Scientist: What surface of the target does this nanobody cover?

Colleague: A patch of helices and neighbouring loops on an Actinomycetes response regulator transcription factor, mixing arginines and aspartates with leucines and proline. Every verdict on binding rests on a predicted interface, so structures and outcomes alike are computed, not measured.

Scientist: The target sequence is: MGAAREVLLAEPGLDREACAAVVAGAGLPRPPRAWPCELTDREVDVLRLAARGLTNRAIAGALGVAERTVGHHLAHVYDKTGRRTRAGAAVFAMEHGLLPG

The starting nanobody, numbered sequentially along its chain, is: QVQLQESGGGLVQAGGSLRLSCAASERISSIQQMGWFRQGPGKEREFAAAIFLIVDETYYADSVKGRFTISRDNDKNTVYLQMNSLKPDDTAVYYCAAARYISFSYYDSEDYYDYWGQGTQVTVSS

Predicted structure:
């Protein structure tokens, strides 16, 4: 249990297409979040920082991933949300309560 | 190696205030997230507050919202926890923690944090 929990918490790029809290009933330490448009935890991390105006380089440094990886996550965010710009993605984040506030 | 030192703990009456400090022993150029956890008598350690340093955003456990404020010193590697309206249930050892990278999903999980202080005791008398 502990090892599986650590893998889930520490594994960048873990694809969590969890739909709802029902999946969370499998005894894992933290239920997967049900993000809009099937966004993964990592894609939401990138989206939230991008919405704050951080460059891909700054996002990469904050998340501990390569800049290229940030670019891939943003591309997926655009595909999944139907937004084509950072401004559009930021509006999406605000509309769906993904920004603190 | 990063070392964290908490200070400011002590004995205070219910309704009082304390301010905890957490200082890094050396410059932490890659630390992006800091938090406070606490462990009351006979309880498991629990999340109290976190701050994301690059975006200056803060998060709180429900049990402390409105009473505790996490902040940082822009010119120092120091994070603070201002604790107001203290209750006996706030009695705990308070631990400062730091992580190299941020996570909006796991900021409240102790397993996410890489570095830990030794803790400072806060005792709230009724």
């Amino acid at each position: 249990m502990g090892a599986a929990r650590e893998v889930l918490l520490a594994e960048p790029g873990l694809d969590r297409e969890a739909c709802a809290a029902v999946v969370a009933g499998a005894g894992l330490p933290r239920p997967p979040r049900a993000w809009p448009c099937e966004l993964t935890d990592r894609e939401v991390d990138v989206l939230r920082l991008a919405a704050r105006g951080l460059t891909n380089r700054a996002i990469a440094g904050a998340l501990g991933v390569a800049e290229r990886t940030v670019g891939h996550h943003l591309a997926h965010v655009y595909d999944k949300t139907g937004r084509r710009t950072r401004a559009g993605a930021a509006v999406f984040a605000m509309e769906h309560g993904l920004l603190p506030g | 190696q990063v070392q964290l030192q908490e200070s400011g703990g002590g004995l205070v009456q219910a309704g009082g205030s304390l301010r905890l400090s957490c200082a890094a022993s050396e410059r932490i150029s890659s630390i992006q997230q800091m938090g406070w956890f606490r462990q009351g008598p006979g309880k498991e350690r629990e999340f109290a507050a976190a701050i994301f340093l690059i975006v200056d955003e803060t998060y709180y456990a429900d049990s402390v919202k409105g009473r505790f404020t996490i902040s940082r010193d822009n010119d120092k590697n120091t994070v603070y926890l201002q604790m107001n309206s203290l209750k006996p249930d706030d009695t705990a050892v308070y631990y400062c923690a730091a992580a190299r990278y941020i996570s909006f999903s796991y900021y409240d999980s102790e397993d996410y944090y890489d570095y830990w202080g030794q803790g400072t005791q806060v005792t709230v008398s009724s």

The first candidate is Ser103→Arg in CDR3, where the serine has no lasting target contact. Does it impair binding?

Colleague: No, predicted binding improves, making this the incumbent, our best design so far. The arginine lies against target Arg42. Neighbouring positive charges normally repel, so the contact doesn't explain the gain.

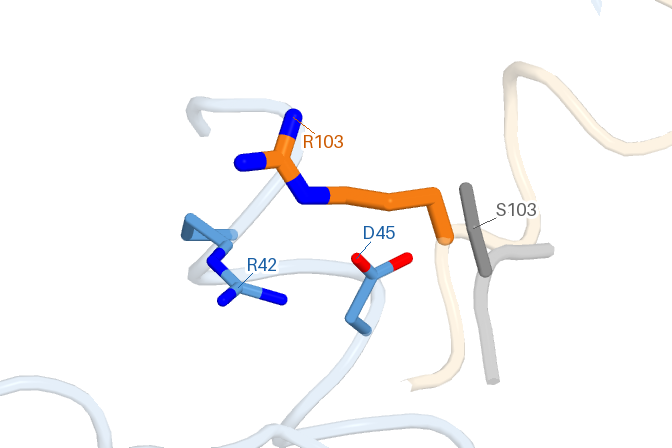
Ser103→Arg near target Arg42 and Asp45, with the old side chain gray, the new one orange and target residues blue. These views use one predicted model apiece and draw its polar contacts as dashes; some don't hold up in repeat predictions, and the text doesn't count them.

Scientist: Tyr106 in CDR3 hydrogen-bonds to target Asp41. Would Tyr106→Val strengthen the grip?

Colleague: No, the modelled grip weakens. Valine only grazes target Arg30, and probably lacks the reach and hydroxyl needed for Asp41.

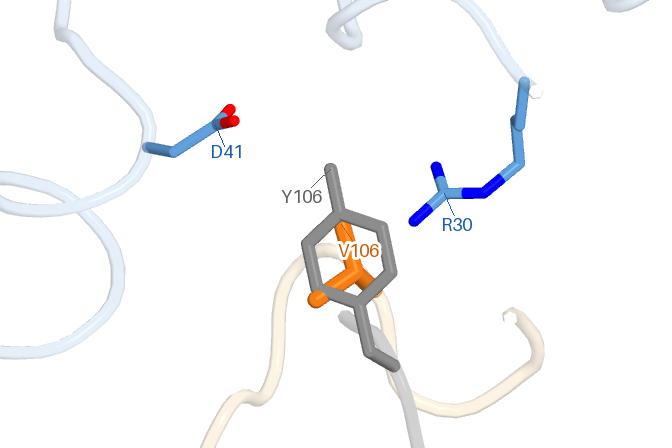
Tyr106→Val with target Arg30 and Asp41.

Scientist: Arg103→Glu reverses the charge beside target Arg42. How would you characterise the outcome?

Colleague: Impaired binding, as predicted. Glutamate finds no steady partner, the nanobody shifts, and its Ile102 loses target Leu63. Nearby target Asp45 may make a negative charge unwelcome.

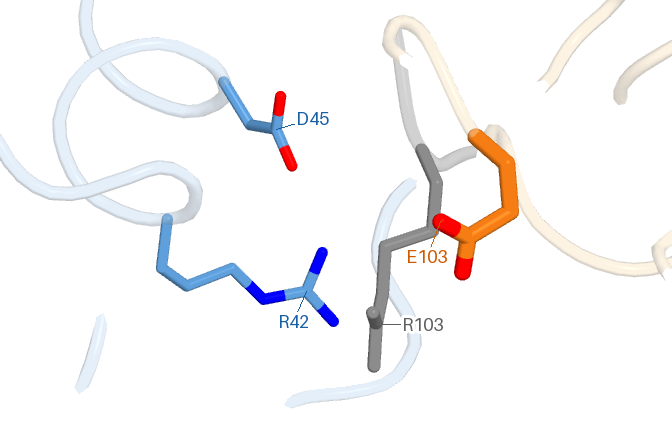
Arg103→Glu with target Arg42 and Asp45.

Scientist: Does Arg103→His, replacing that same neighbour of target Arg42, impair binding?

Colleague: No, predicted binding is left intact, and the incumbent keeps arginine. Histidine makes no lasting contact, suggesting that touching Arg42 is dispensable.

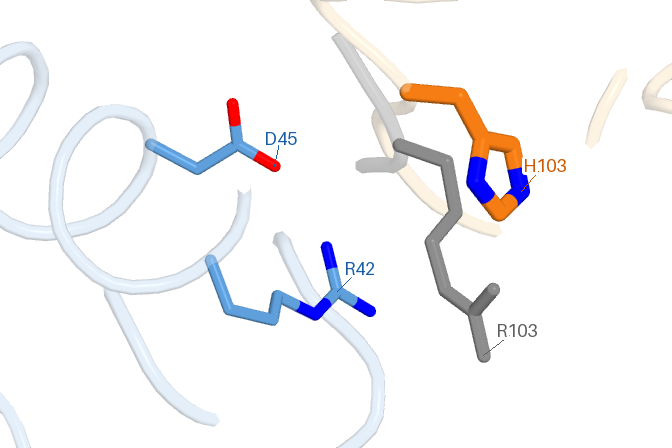
Arg103→His with target Arg42 and Asp45.

Scientist: Glu57 in CDR2 forms salt bridges with target Arg48 and Arg52 and touches Pro100. Would Glu57→Trp strengthen the grip?

Colleague: Yes, the predicted grip is far stronger, and this becomes the incumbent. Tryptophan rests against target Arg48, Arg52, Leu99 and Pro100, though binder Tyr59 loses its hydrogen bond to Arg48. A broad ring can cover both arginine stems and nonpolar side chains, which probably outweighs exposed salt bridges.

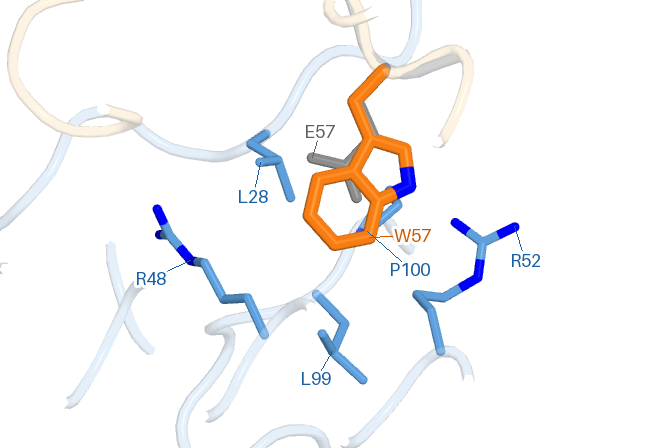
Glu57→Trp, the old binder laid onto the new pose, with target Arg48, Arg52, Leu99 and Pro100.

Scientist: Tyr107 in CDR3 only brushes target Arg30. What comes of Tyr107→Asp?

Colleague: Predicted binding is impaired. Aspartate makes no steady contact, and binder Asp108 loses its salt bridge to Arg30. The tyrosine may help position its neighbour.

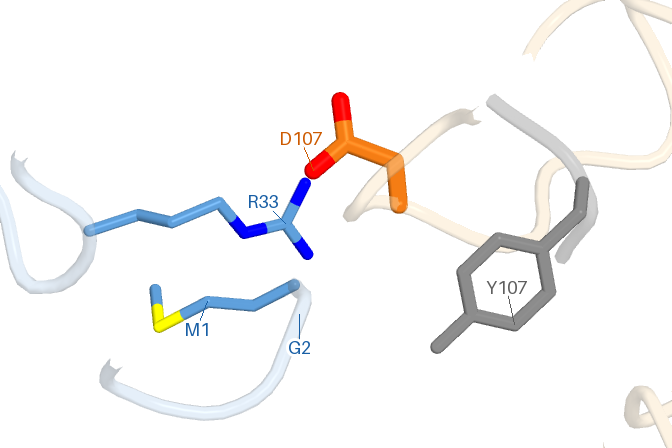
Tyr107→Asp, the old binder laid onto the new pose, with target Met1, Gly2 and Arg33.

Scientist: Does Trp57→Gly, removing the ring from target Arg48, Arg52, Leu99 and Pro100, impair binding?

Colleague: Yes, severely in the prediction. Glycine scarcely reaches Pro100 and the nanobody settles differently, presumably because nothing fills the vacated space.

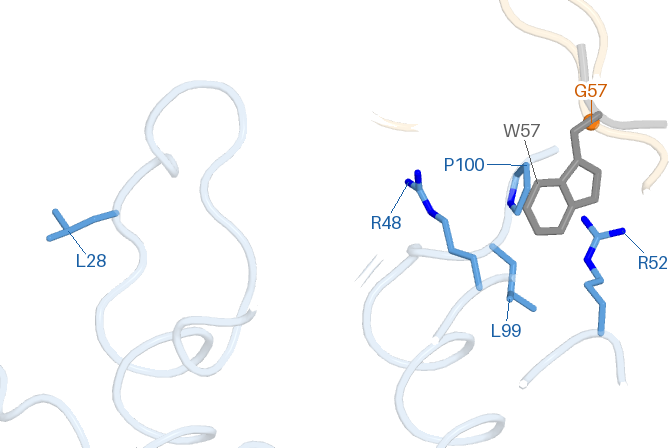
Trp57→Gly with target Arg48, Arg52, Leu99 and Pro100.

Scientist: Phe104 in CDR3 lies against target Asp45, Arg48 and Leu49. Would Phe104→Glu tighten the hold?

Colleague: No, the computed hold is far weaker. Glutamate forms a salt bridge with Arg48, but the nanobody moves and its Trp57 loses target Leu99. One charge pair apparently cannot replace the ring's nonpolar fit.

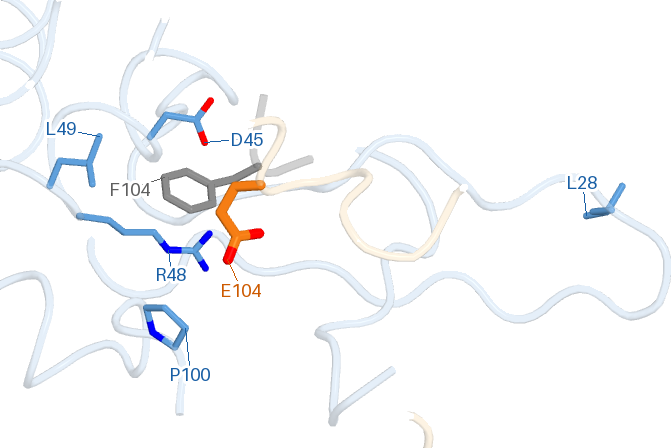
Phe104→Glu with target Asp45, Arg48 and Leu49.

Scientist: Thr58 in CDR2 has no regular target contact. Characterise the outcome of Thr58→Lys.

Colleague: Predicted binding is essentially unchanged, so threonine stays. Lysine finds no partner either. Binder Tyr59 and Ser105 gain hydrogen bonds to the target backbone, without apparent benefit.

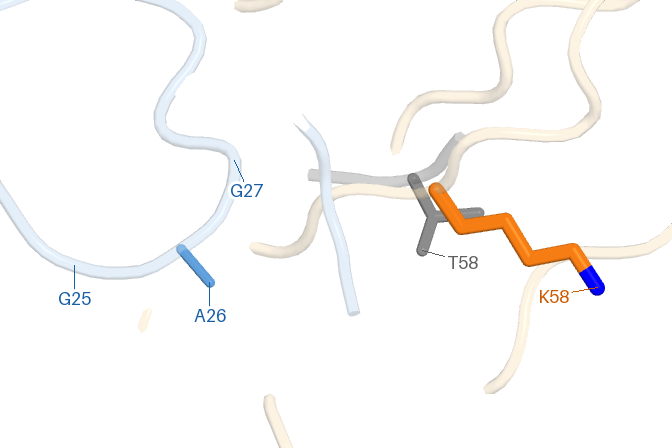
Thr58→Lys with target Gly25, Ala26 and Gly27.

Scientist: In CDR3, Tyr101 touches target Leu63 and Gly64, while Tyr107 skims Arg30. Does Tyr101→Asp + Tyr107→Asn impair binding?

Colleague: Yes, predicted binding falls sharply. Asp101 keeps only Leu63, and Asn107 has no steady contact. A charge probably suits that nonpolar spot poorly, but either mutation could be responsible.

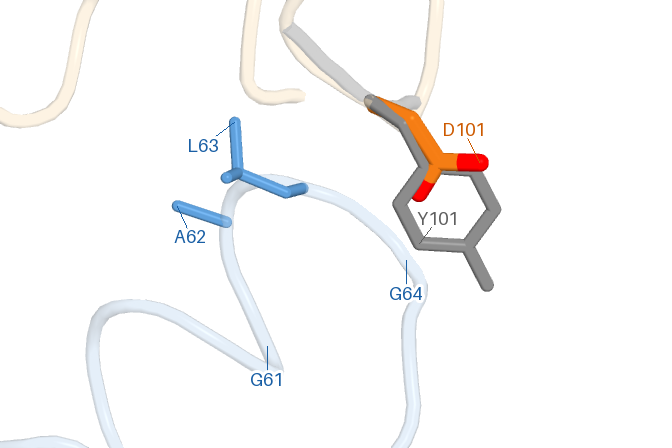
Tyr101→Asp with target Ala62, Leu63 and Gly64.

Scientist: Binder Gln33 in CDR1 has no steady contact, and Tyr59 in CDR2 just grazes target Arg48. Would Gln33→Ile + Tyr59→Phe strengthen the grip?

Colleague: Yes, the modelled grip strengthens, and both mutations enter the incumbent. Ile33 stays clear of the target, Phe59 meets target Pro100, and binder Ile102 gains contact with target Leu49 and Ala62. Better nonpolar packing is plausible, though neither mutation can be credited alone.

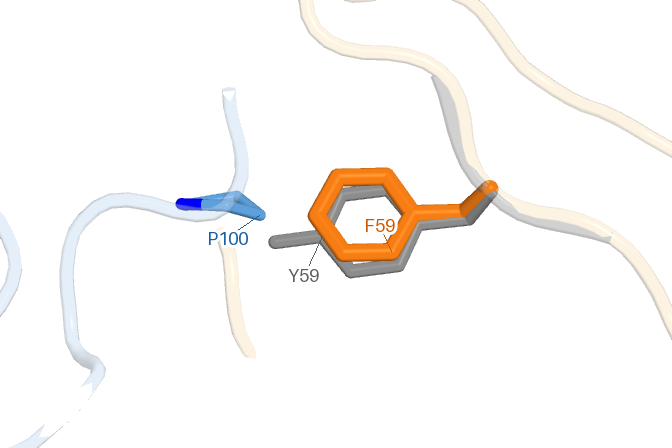
Tyr59→Phe, the old binder laid onto the new pose, with target Pro100.

Scientist: Phe104 sits against target Asp45, Arg48 and Leu49, its backbone now hydrogen-bonded to Asp45. How does Phe104→Tyr fare?

Colleague: Predicted binding is badly impaired. Tyrosine hydrogen-bonds to Arg48 and touches target Trp35, but leaves Asp45 and Leu49. As with glutamate, a polar group seems to draw this residue out of its snug site.

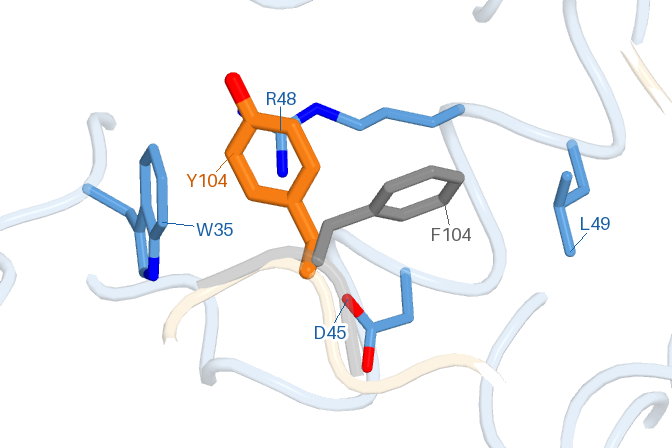
Phe104→Tyr with target Trp35, Asp45, Arg48 and Leu49.

Scientist: Arg103 remains close to target Arg42. Does Arg103→Ile impair binding?

Colleague: Yes, the prediction worsens. Isoleucine brushes target Arg42 and Asp45, and binder Phe104 loses its backbone bond to Asp45. Arginine and histidine may support the loop better than serine, glutamate or isoleucine, though the contacts don't show how.

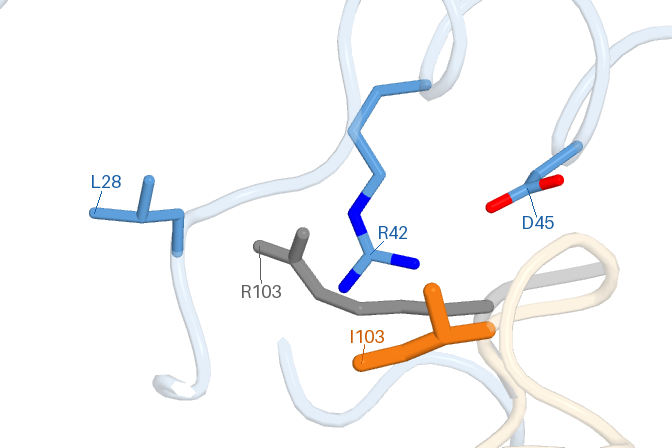
Arg103→Ile with target Arg42 and Asp45.

Scientist: Ile102 in CDR3 nestles against target Leu49, Ala62 and Leu63, with its backbone hydrogen-bonded to Arg42 and to the backbone of Ala62. Would Ile102→Thr strengthen the grip?

Colleague: No, the predicted outcome is far worse. The nanobody cannot be placed reliably, so new contacts are unknown. Threonine is probably too small and polar for that hydrophobic cluster.

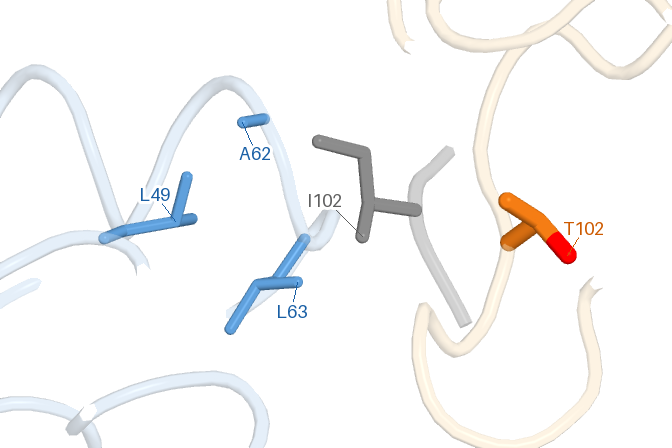
Ile102→Thr with target Leu49, Ala62 and Leu63.

Scientist: Trp57 covers target Arg48, Arg52, Leu99 and Pro100, and Arg103 neighbours target Arg42. Characterise Trp57→Glu + Arg103→Ser, which restores both starting residues.

Colleague: Greatly impaired binding is predicted. Glu57 pairs with Arg52 and touches Pro100, Ser103 skims target Asp45, and binder Ile102 loses target Arg42 and Leu49. Both reversals may contribute.

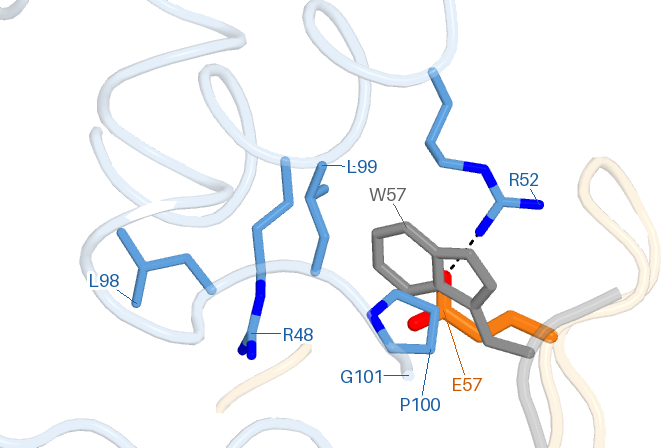
Trp57→Glu with target Arg48, Arg52, Leu99 and Pro100.

Scientist: Does Trp57→Glu alone, taking the ring off those same residues, impair binding?

Colleague: Yes, the predicted loss is again large. Glutamate keeps Pro100 and forms a salt bridge with Arg52, but gives up Arg48 and Leu99, and the nanobody shifts. Losing the ring's coverage appears sufficient, even with Arg103 present.

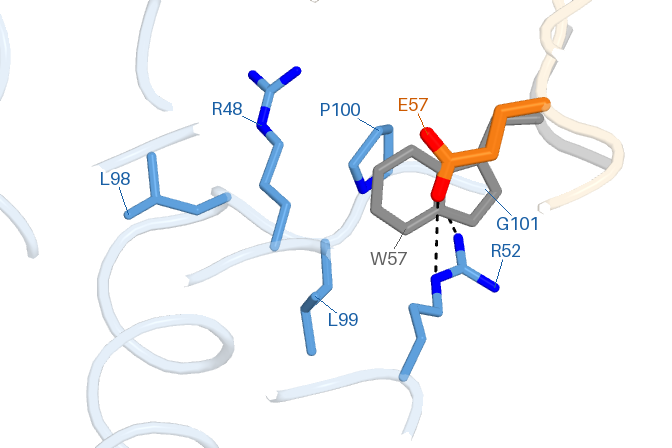
Trp57→Glu alone, with target Arg48, Arg52, Leu99 and Pro100.

Scientist: In CDR3, Tyr101 touches target Leu63 and Gly64, and Ser105 touches target Arg33. Would Tyr101→Ile + Ser105→Glu strengthen the grip?

Colleague: No, the computed grip weakens. Ile101 keeps only Leu63. Glu105 makes a backbone hydrogen bond to target Arg30 but crowds the like-charged Asp41. Repulsion, lost coverage or both could be the cause.

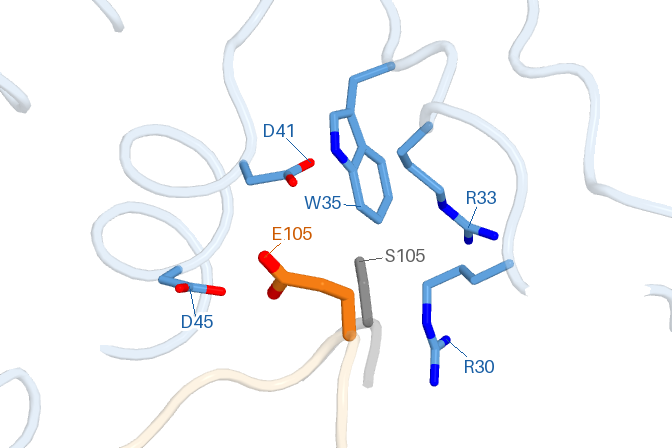
Ser105→Glu with target Arg30, Arg33 and Asp41.

Scientist: Which design is best overall?

Colleague: The incumbent, carrying Gln33→Ile + Glu57→Trp + Tyr59→Phe + Ser103→Arg. Its interface is confidently modelled, and its predicted binding is far better than the starting nanobody's.

Its sequence is: QVQLQESGGGLVQAGGSLRLSCAASERISSIQIMGWFRQGPGKEREFAAAIFLIVDWTFYADSVKGRFTISRDNDKNTVYLQMNSLKPDDTAVYYCAAARYIRFSYYDSEDYYDYWGQGTQVTVSS

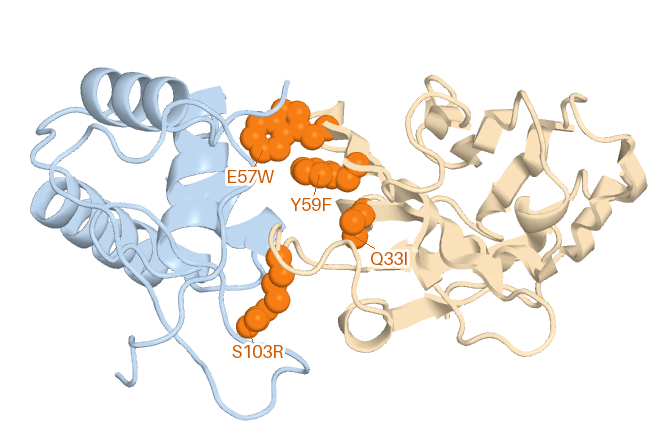
The final complex, target pale blue and binder pale orange, with side chains that differ from the start as orange spheres.

Scientist: So what does this target want from a binder?

Colleague: The predictions favor three hydrophobic anchors: Trp57 across target Arg48, Arg52, Leu99 and Pro100; Ile102 against target Leu49, Ala62 and Leu63; and Phe104 against target Asp45, Arg48 and Leu49.

Around them, they favor arginine or histidine at binder position 103, and tyrosines at 106 and 107, with Asp108 paired to target Arg30. Support for binder Ile33, Phe59, Tyr101 and Ser105 comes only from paired mutations, while position 58 tolerates lysine.

They disfavor shrinking the anchors or making them more polar, even by one hydroxyl. Despite the target's many arginines, every candidate that introduces an acidic residue is predicted to bind worse, including those that gain a salt bridge.